# Changing a nanobody against a phosphopantetheine-binding protein

The target is a phosphopantetheine-binding protein from Candidatus Desantisbacteria, possibly a single domain of it.

Target sequence: MNKKKLTFEEFQIVVSNLLGIEKSEIKKESIIYQDIGIDSLGLVNLGTKIQKIYKISISPASMIEVLTIGEFYNAIKTLVEEKTEIG

Starting nanobody (VHH) sequence: EVQLVESGGGLVQPGGSLRLSCAASGYPLAIYETGWYRQAPGKGREFVAAIGVVGETDYADSVKGRFTISRDNSKNTVYLQMNSLRAEDTAVYYCAADTPYSDDYDYWGQGTQVTVSS

This is the structural model for those sequences.
């Protein structure tokens, strides 16, 4: 299967499985530290797992401005889509 | 450590059915693309079917309408239901898993033989 775009629904499923929380609790407007309730170590651990799953490198600079799930998704989406060629 | 194990192959008459299983250990298929590939004697490996993270499916033209891929996340297993089997479906069937954003799959099973013969 030749899939070039990471959708939010796919991202929700991945995060749901990695954190053990319901997919419905993961919304673009969710504030990571407050609404999801993970701390800085938890976000680092989540990011590390996502790096392995999507075979991407997540720089600290790309994560500095990430406060919401939507911002996290957009950062990951950009990295994933940049590694694939546009045909 | 990640292992994929296929099962369910065998000998079947033309028009018959088989269900292949691909069981994973240490590897959550729910968050990866899983696919089936096959290789007949003297031929290259060819794509058969795949299922993605959100449940989207894709099939080779030669098997559309006859084969169905599915996933059971509680058993960490992907299935290939093969109906209306034909002699040209005879092959070793392999399952493979990886991110859908990679050109090559990193994880492959050992293969299971499917033989369609009268």
């Amino acid at each position: 299967m030749n899939k070039k775009k990471l959708t939010f629904e796919e991202f929700q499923i991945v995060v749901s499985n990695l954190l053990g929380i319901e997919k419905s609790e993961i919304k673009k407007e969710s504030i990571i530290y407050q609404d999801i309730g993970i701390d800085s170590l938890g976000l680092v651990n989540l990011g590390t797992k996502i790096q392995k799953i999507y075979k991407i490198s997540i720089s600290p600079a790309s994560m500095i401005e990430v406060l919401t799930i939507g911002e996290f998704y957009n950062a990951i989406k950009t990295l994933v889509e940049e590694k694939t060629e546009i045909g | 450590e990640v292992q994929l194990v296929e099962s369910g192959g065998g000998l079947v008459q033309p028009g018959g059915s088989l269900r292949l299983s691909c069981a994973a250990s240490g590897y959550p298929l729910a968050i990866y693309e899983t696919g089936w590939y096959r290789q007949a004697p003297g031929k290259g490996r060819e794509f058969v079917a795949a299922i993605g993270v959100v449940g989207e499916t894709d099939y080779a033209d030669s098997v559309k309408g006859r084969f169905t891929i599915s996933r059971d996340n509680s058993k960490n297993t992907v299935y290939l239901q093969m109906n209306s089997l034909r002699a040209e479906d005879t092959a070793v069937y392999y399952c493979a898993a990886d991110t859908p954003y990679s050109d090559d799959y990193d994880y492959w099973g050992q293969g299971t033989q499917v033989t369609v013969s009268s």

The site combines the target's N-terminal stretch, Met1 to Leu6, with helical surfaces bearing Glu9, Glu10, Ile13, Val14, Asn17, Ile53, Tyr54 and Val80, plus the loop residue Lys55. All three of the binder's recognition loops, CDR1 to CDR3, reach it. Numbering runs sequentially along each chain, without an antibody scheme.

Every structure and outcome here is computed, not measured in a lab. Each design is made from the best design so far and compared with it.

## p.Ile31Leu/p.Ser102Thr/p.Tyr105Leu

True or false: compared with the starting design, p.Ile31Leu/p.Ser102Thr/p.Tyr105Leu changes predicted binding very little.

Prediction: False; binding deteriorates sharply.

The binder's Ile31, in CDR1, originally rests against target Val14, Asn17 and Ile53. In CDR3, Ser102 only grazes target Lys55, and Tyr105 target Met1. The variant has no reliable modelled placement. Leucine branches differently from isoleucine and may fit the patch poorly, but any of the three changes could be responsible.

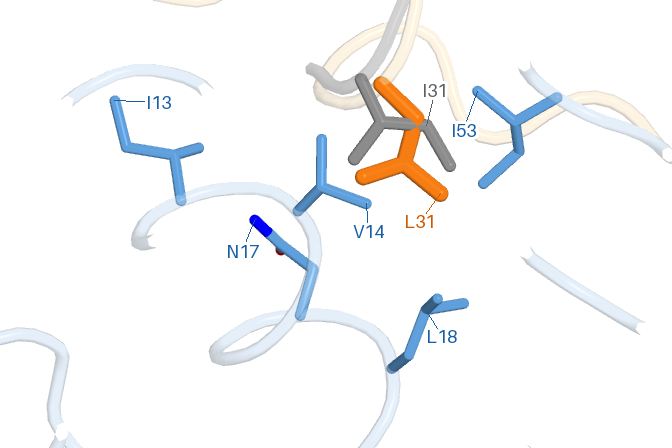
The p.Ile31Leu change near target Val14, Asn17 and Ile53, with the old side chain gray, the new one orange and target residues blue. The close-ups each come from a single predicted structure, whose polar contacts are dashed; the text follows the consensus of the predictions, so the two can differ.

## p.Asp103Gln

Does p.Asp103Gln reduce the binder's predicted affinity for the target?

Prediction: No, affinity seems to increase.

Neither residue at this CDR3 position touches the target consistently. Target Lys3 even loses its salt bridge with binder Glu56 and its packing with binder Pro100 and Tyr101, so the contacts do not explain the gain. Removing a charge from an acidic loop may help indirectly. This becomes the best design so far.

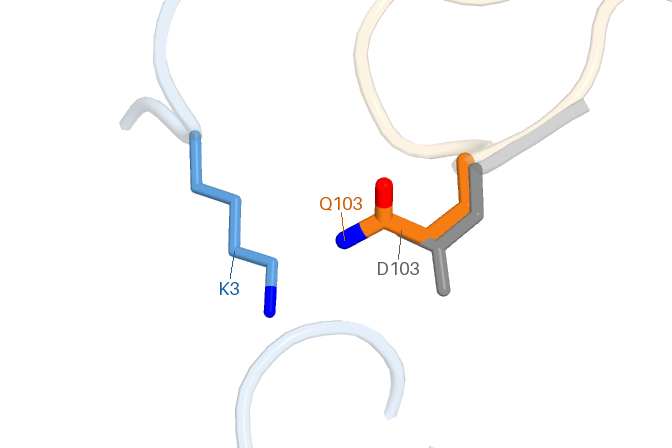
The p.Asp103Gln change, shown with target Lys3.

## p.Glu33Asp/p.Glu56Thr/p.Tyr101Phe

In which direction does p.Glu33Asp/p.Glu56Thr/p.Tyr101Phe push predicted binding?

Prediction: Steeply downward.

Beforehand, binder Glu33 (CDR1) and Glu56 (CDR2) lie against target Met1. Binder Tyr101 (CDR3) nestles among target Lys4, Lys5, Leu6, Glu10, Tyr54, Val80 and Thr84, and hydrogen-bonds to Glu10. Afterward, the complex cannot be modelled with confidence. Phenylalanine lacks a hydroxyl to offer Glu10, a plausible cost, though shortening the two glutamates may matter too.

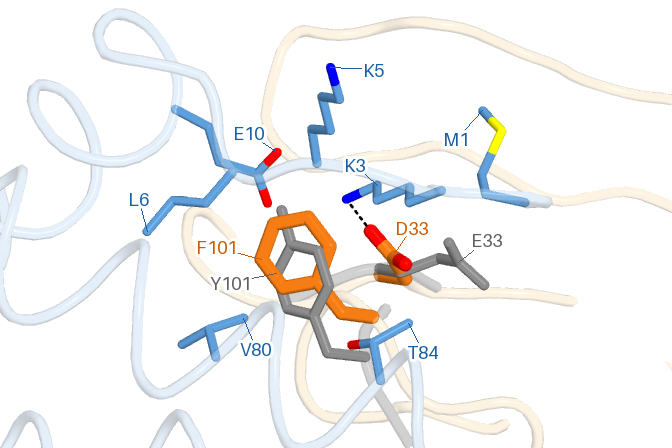
The p.Tyr101Phe and p.Glu33Asp changes, with target Met1, Leu6, Glu10 and Val80.

## p.Ala50Trp

Is p.Ala50Trp an upgrade for predicted binding?

Prediction: No, a major downgrade.

In CDR2, tryptophan touches target Met1 just as alanine does, but the CDR3 contacts rearrange. Binder Thr99 trades packing on target Tyr54 for a hydrogen bond to the target's Ile53 backbone. Binder Pro100 picks up Tyr54, Ser102 bonds to target Lys55, and Tyr101 loses a hydrogen bond with target Lys83. These exchanges do not clearly explain the drop; the large ring may crowd the space beside Met1.

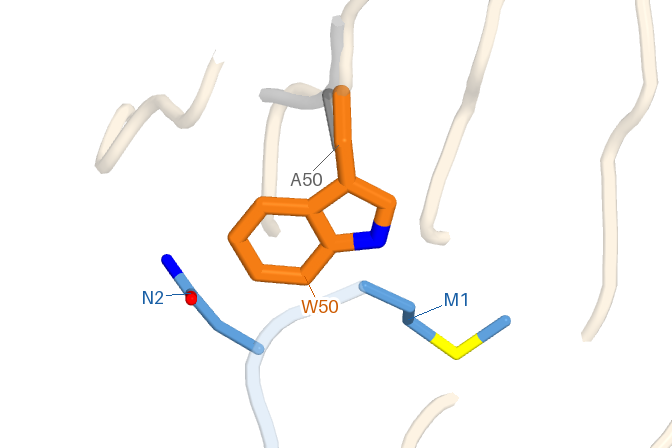
The p.Ala50Trp change beside target Met1 and Asn2.

## p.Ile31Ser

Does p.Ile31Ser strengthen the binder's predicted hold on the target?

Prediction: No, binding gets much weaker.

With serine replacing the isoleucine that covers target Val14, Asn17 and Ile53, no dependable binding arrangement emerges. This change stands alone, so it shows that binder position 31 matters. A small polar side chain probably leaves the largely hydrophobic patch uncovered. The earlier leucine design hints that shape also counts, although it carries other changes.

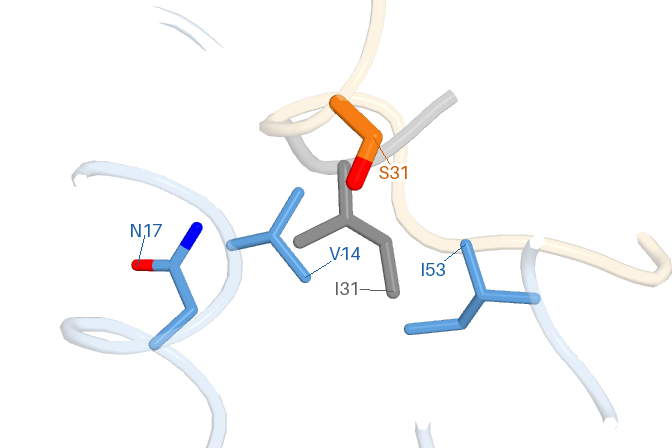
The p.Ile31Ser change facing target Val14, Asn17 and Ile53.

## p.Gly52Tyr

If p.Gly52Tyr were adopted, would it be worth keeping for predicted binding?

Prediction: No, binding declines severely with it.

The binder's Gly52 makes no lasting target contact, yet tyrosine here leaves the binder's placement uncertain. Glycine takes little room and permits unusual backbone angles. CDR2 may need either property to position the neighboring Val53 and Val54.

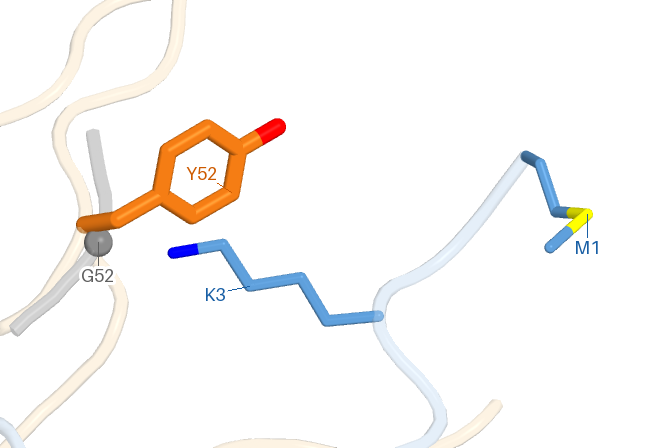
The p.Gly52Tyr change, shown with target Met1 and Lys3.

## p.Tyr101His/p.Asp104Thr/p.Asp106Gly

True or false: compared with the best design so far, p.Tyr101His/p.Asp104Thr/p.Asp106Gly changes predicted binding very little.

Prediction: False; binding improves.

Binder His101 retains tyrosine's hydrogen bond to target Glu10 and its packing on Leu6, Tyr54 and Val80. It gives up target Lys4, Lys5, Lys83 and Thr84, but now lies against Lys3 and bonds to its backbone. A compact ring with polar nitrogens plausibly suits this partly greasy, partly polar pocket.

Binder position 104 stays clear of the target, while Gly106 forfeits aspartate's salt bridge to target Lys55. Binder Glu56 regains its bridge to target Lys3, and Thr99 moves from target Tyr54 to the Ile53 backbone. No single change can take the credit, and all three carry forward.

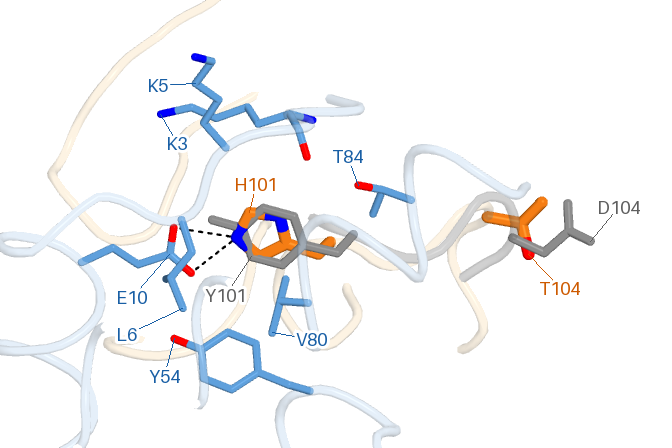
The p.Tyr101His and p.Asp104Thr changes, with target Lys3, Leu6, Glu10, Tyr54 and Val80.

## p.Ile51Tyr/p.Val54Leu/p.Thr99Val

Does p.Ile51Tyr/p.Val54Leu/p.Thr99Val reduce predicted affinity?

Prediction: Yes, affinity seems to decrease greatly.

In the binder's CDR2, Ile51 brushes target Met1, and Val54 sits on target Glu9, Glu10 and Ile13. Binder Thr99 touches target Ile53 and bonds to its backbone. The variant yields no trustworthy pose. Added bulk in CDR2 or the loss of threonine's hydroxyl could be at fault; this design cannot separate them.

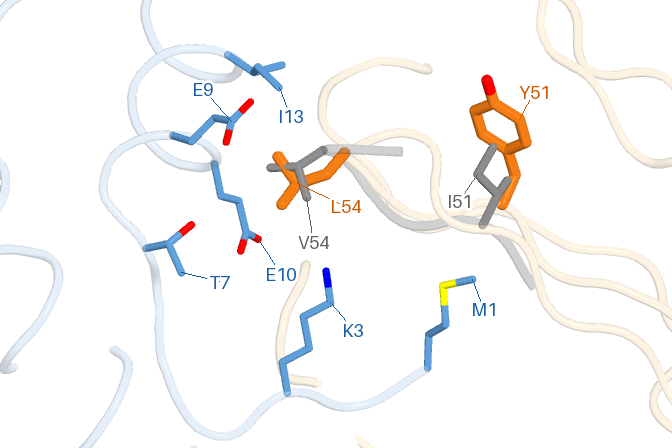
The p.Val54Leu and p.Ile51Tyr changes, with target Met1, Glu9, Glu10 and Ile13.

## p.Gly52Ser

In which direction does p.Gly52Ser push predicted binding?

Prediction: Downward.

The binder's Gly52 now just reaches target Met1, whereas serine makes no regular contact. Binder Glu56 and His101 stop packing on target Lys3, though Pro100 gains contact with target Glu10. Both serine and tyrosine fare worse than glycine, suggesting that this spot has little room for a side chain or needs glycine's flexibility.

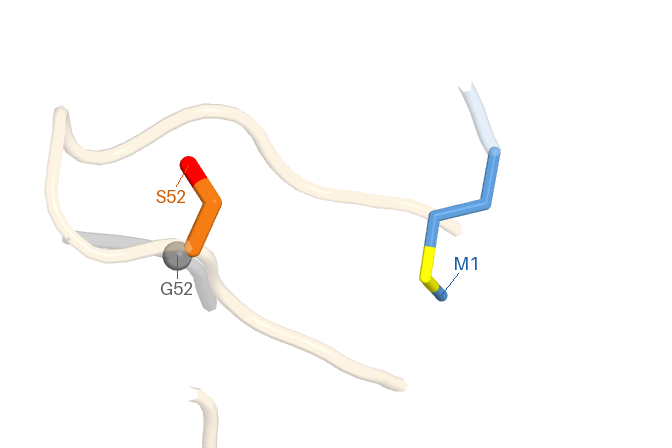
The p.Gly52Ser change near target Met1.

## p.Tyr27Asn

Is p.Tyr27Asn an upgrade for predicted binding?

Prediction: Yes, an upgrade.

In CDR1, tyrosine has no persistent target contact, and asparagine only skims target Ile53. Binder Glu33 gains a hydrogen bond to the target's Met1 backbone, while binder Pro100 loses touch with Ile53. The smaller residue may let CDR1 settle more favorably, an indirect effect the contacts cannot confirm. Asn27 joins the best design so far.

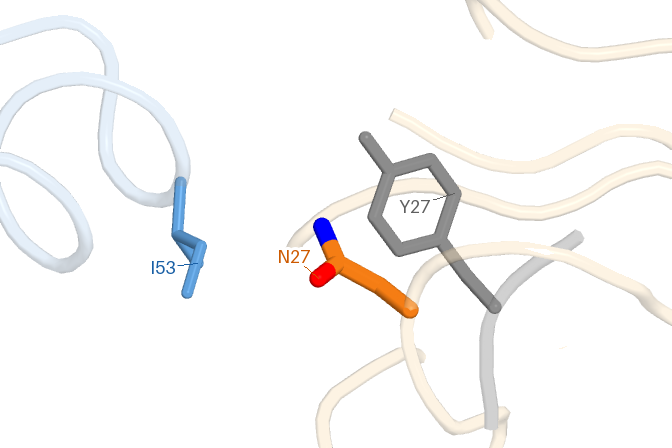
The p.Tyr27Asn change near target Ile53.

## p.Pro100Thr

Does p.Pro100Thr strengthen the binder's predicted hold on the target?

Prediction: No, binding gets far weaker.

The binder's Pro100 leans on target Lys3 and makes backbone-to-backbone hydrogen bonds with Asn2 and Lys3. Threonine maintains none of this. The binder shifts, and its Ser102 loses a hydrogen bond to target Lys55. Proline's ring restricts the backbone, which probably holds CDR3 in shape for pairing with the target's N-terminus.

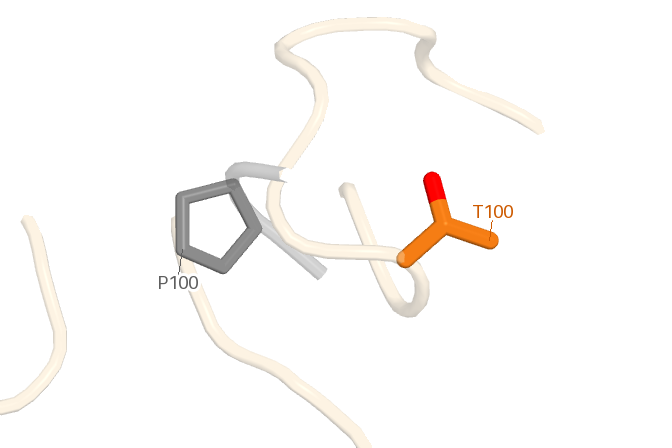
The p.Pro100Thr change, with the old binder laid onto the new pose and no target residue near enough to draw.

## p.Ala30Tyr/p.Val53Tyr/p.His101Ile

If p.Ala30Tyr/p.Val53Tyr/p.His101Ile were adopted, would it be worth keeping for predicted binding?

Prediction: No, binding declines heavily with it.

Before the changes, binder Ala30 lightly touches target Ile13 and Asn17, binder Val53 rests on target Glu10 and Ile13, and binder His101 bonds to target Lys3 and Glu10. No convincing complex is found afterward. Isoleucine, like phenylalanine earlier, has no side-chain group to bond with Glu10, but the two bulky tyrosines are also suspects.

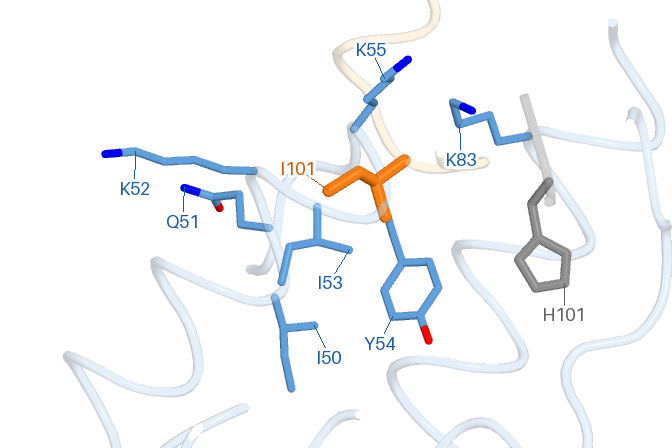
The p.His101Ile change, with the variant laid onto the earlier design's pose near target Ile53, Tyr54, Lys55 and Lys83.

## p.Pro28Ala/p.Glu33Ala/p.Tyr105Pro

True or false: compared with the best design so far, p.Pro28Ala/p.Glu33Ala/p.Tyr105Pro changes predicted binding very little.

Prediction: False; binding deteriorates greatly.

Binder Ala28 loses proline's contact with target Asn17. Binder Ala33 hardly reaches target Met1, where glutamate both packs and hydrogen-bonds, and Pro105 loses tyrosine's packing on that same residue. Uncovering Met1 from two sides is a likely contributor, though each change's share is unknown.

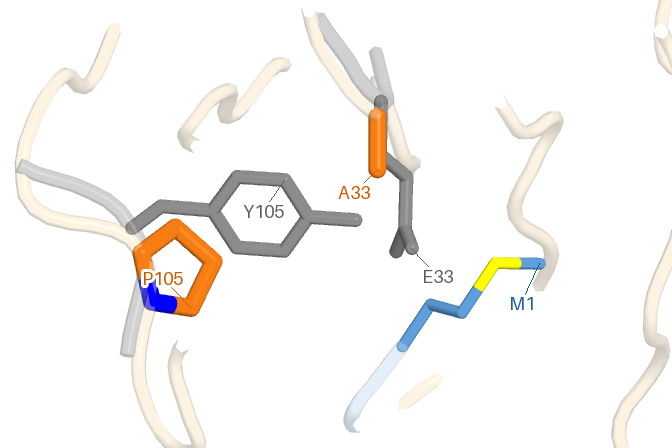
The p.Glu33Ala and p.Tyr105Pro changes around target Met1.

## p.Tyr105Lys

Does p.Tyr105Lys reduce predicted affinity?

Prediction: Yes, affinity seems to decrease.

The binder's tyrosine lies against target Met1, but lysine makes only glancing contact, and binder Glu33 loses its bond to the Met1 backbone. A flexible, charged chain probably supports methionine less well than tyrosine does.

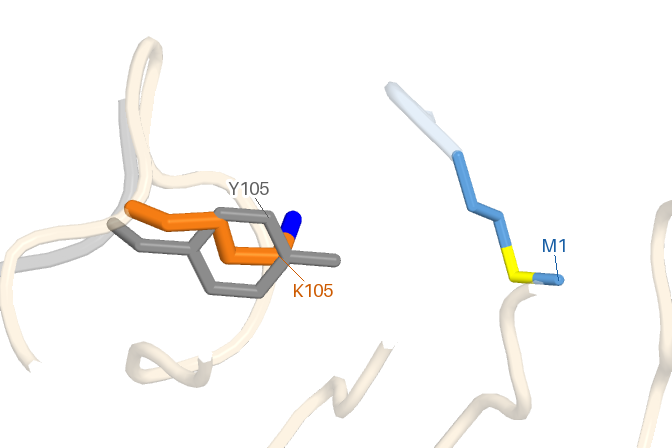
The p.Tyr105Lys change beside target Met1.

## p.Val53Ile/p.Thr99Asn/p.Tyr105Phe

In which direction does p.Val53Ile/p.Thr99Asn/p.Tyr105Phe push predicted binding?

Prediction: Downward.

The binder's new Ile53 keeps valine's contacts with target Glu10 and Ile13. Binder Asn99 retains packing on target Tyr54 and adds packing and a backbone hydrogen bond at target Ile53, while His101 gains target Lys4. However, binder Phe105 loses target Met1. The binder also loses Glu33's bond to Met1, Val54's packing on Glu10 and Glu56's bridge to Lys3. An aromatic ring alone may be insufficient at position 105, but the accompanying changes leave that open.

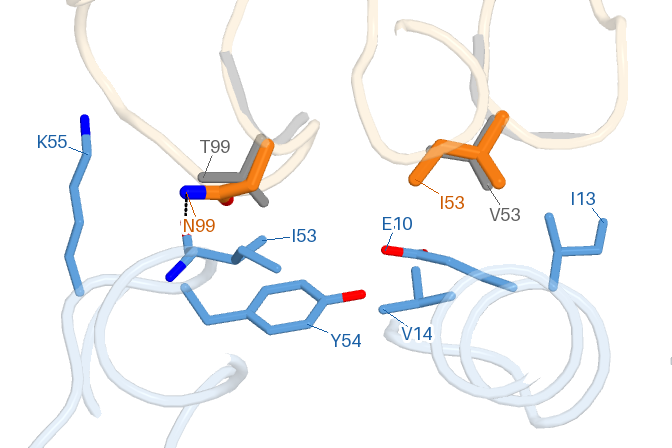
The p.Thr99Asn and p.Val53Ile changes, with target Glu10, Ile13, Ile53 and Tyr54.

## p.Pro100Leu

Is p.Pro100Leu an upgrade for predicted binding?

Prediction: No, a large downgrade.

Binder Leu100 scarcely touches target Lys3 and lacks proline's backbone bonds to Asn2 and Lys3. Binder His101 stops packing on target Lys3 and Glu10, and Glu33 loses its bond to target Met1. Polar threonine and hydrophobic leucine both fare badly here, pointing to proline's backbone geometry as the likely requirement.

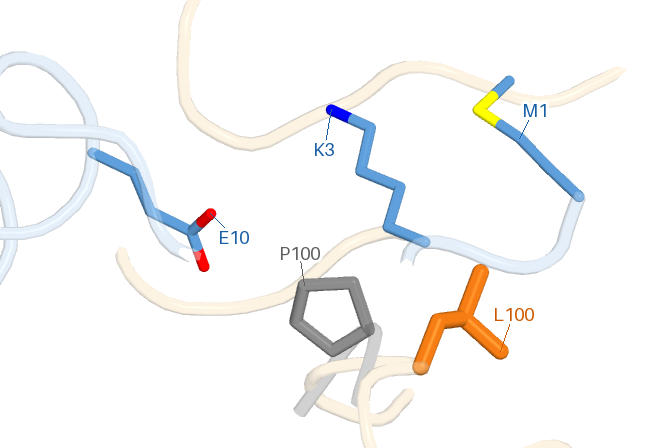
The p.Pro100Leu change, with target Met1, Lys3 and Glu10.

## The resulting design

The best design overall carries p.Tyr27Asn/p.Tyr101His/p.Asp103Gln/p.Asp104Thr/p.Asp106Gly. It is predicted to bind far better than the starting design, with a confidently modelled interface.

Final sequence: EVQLVESGGGLVQPGGSLRLSCAASGNPLAIYETGWYRQAPGKGREFVAAIGVVGETDYADSVKGRFTISRDNSKNTVYLQMNSLRAEDTAVYYCAADTPHSQTYGYWGQGTQVTVSS

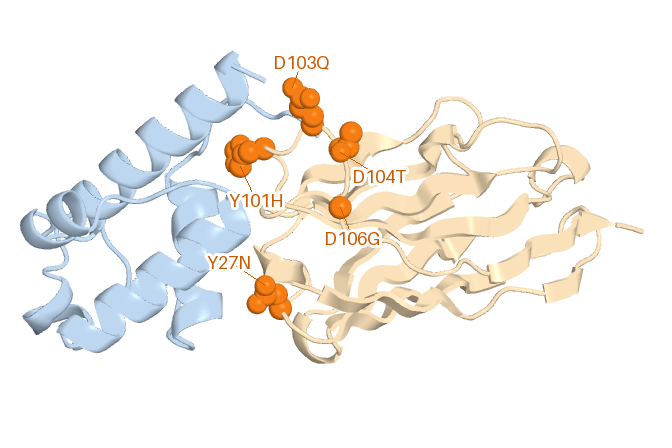
The whole final complex, with the target pale blue, the binder pale orange and side chains that differ from the start as orange spheres.

## What this target wants

The predictions favor a binder that cradles the target's N-terminus. Binder Pro100 and Ser102 pair with its backbone, Glu33 and Tyr105 flank Met1, and Glu56 offers an acid to Lys3. At binder position 101, they favor a ring able to hydrogen-bond with target Glu10 while packing on Leu6, Tyr54 and Val80; the best design uses histidine.

On the helical surface, the favored design uses branched hydrophobic side chains: binder Ile31 over target Val14, Asn17 and Ile53, and binder Val53 and Val54 against target Glu10 and Ile13. Binder Asp98 supplies a salt bridge to target Lys55.

The predictions argue against replacing binder Pro100 or Gly52, putting tryptophan at 50, shrinking Ile31 to serine, or placing lysine at 105. They favor preserving this core while adjusting its edges, with a smaller residue at 27 and a less acidic stretch from 103 to 106.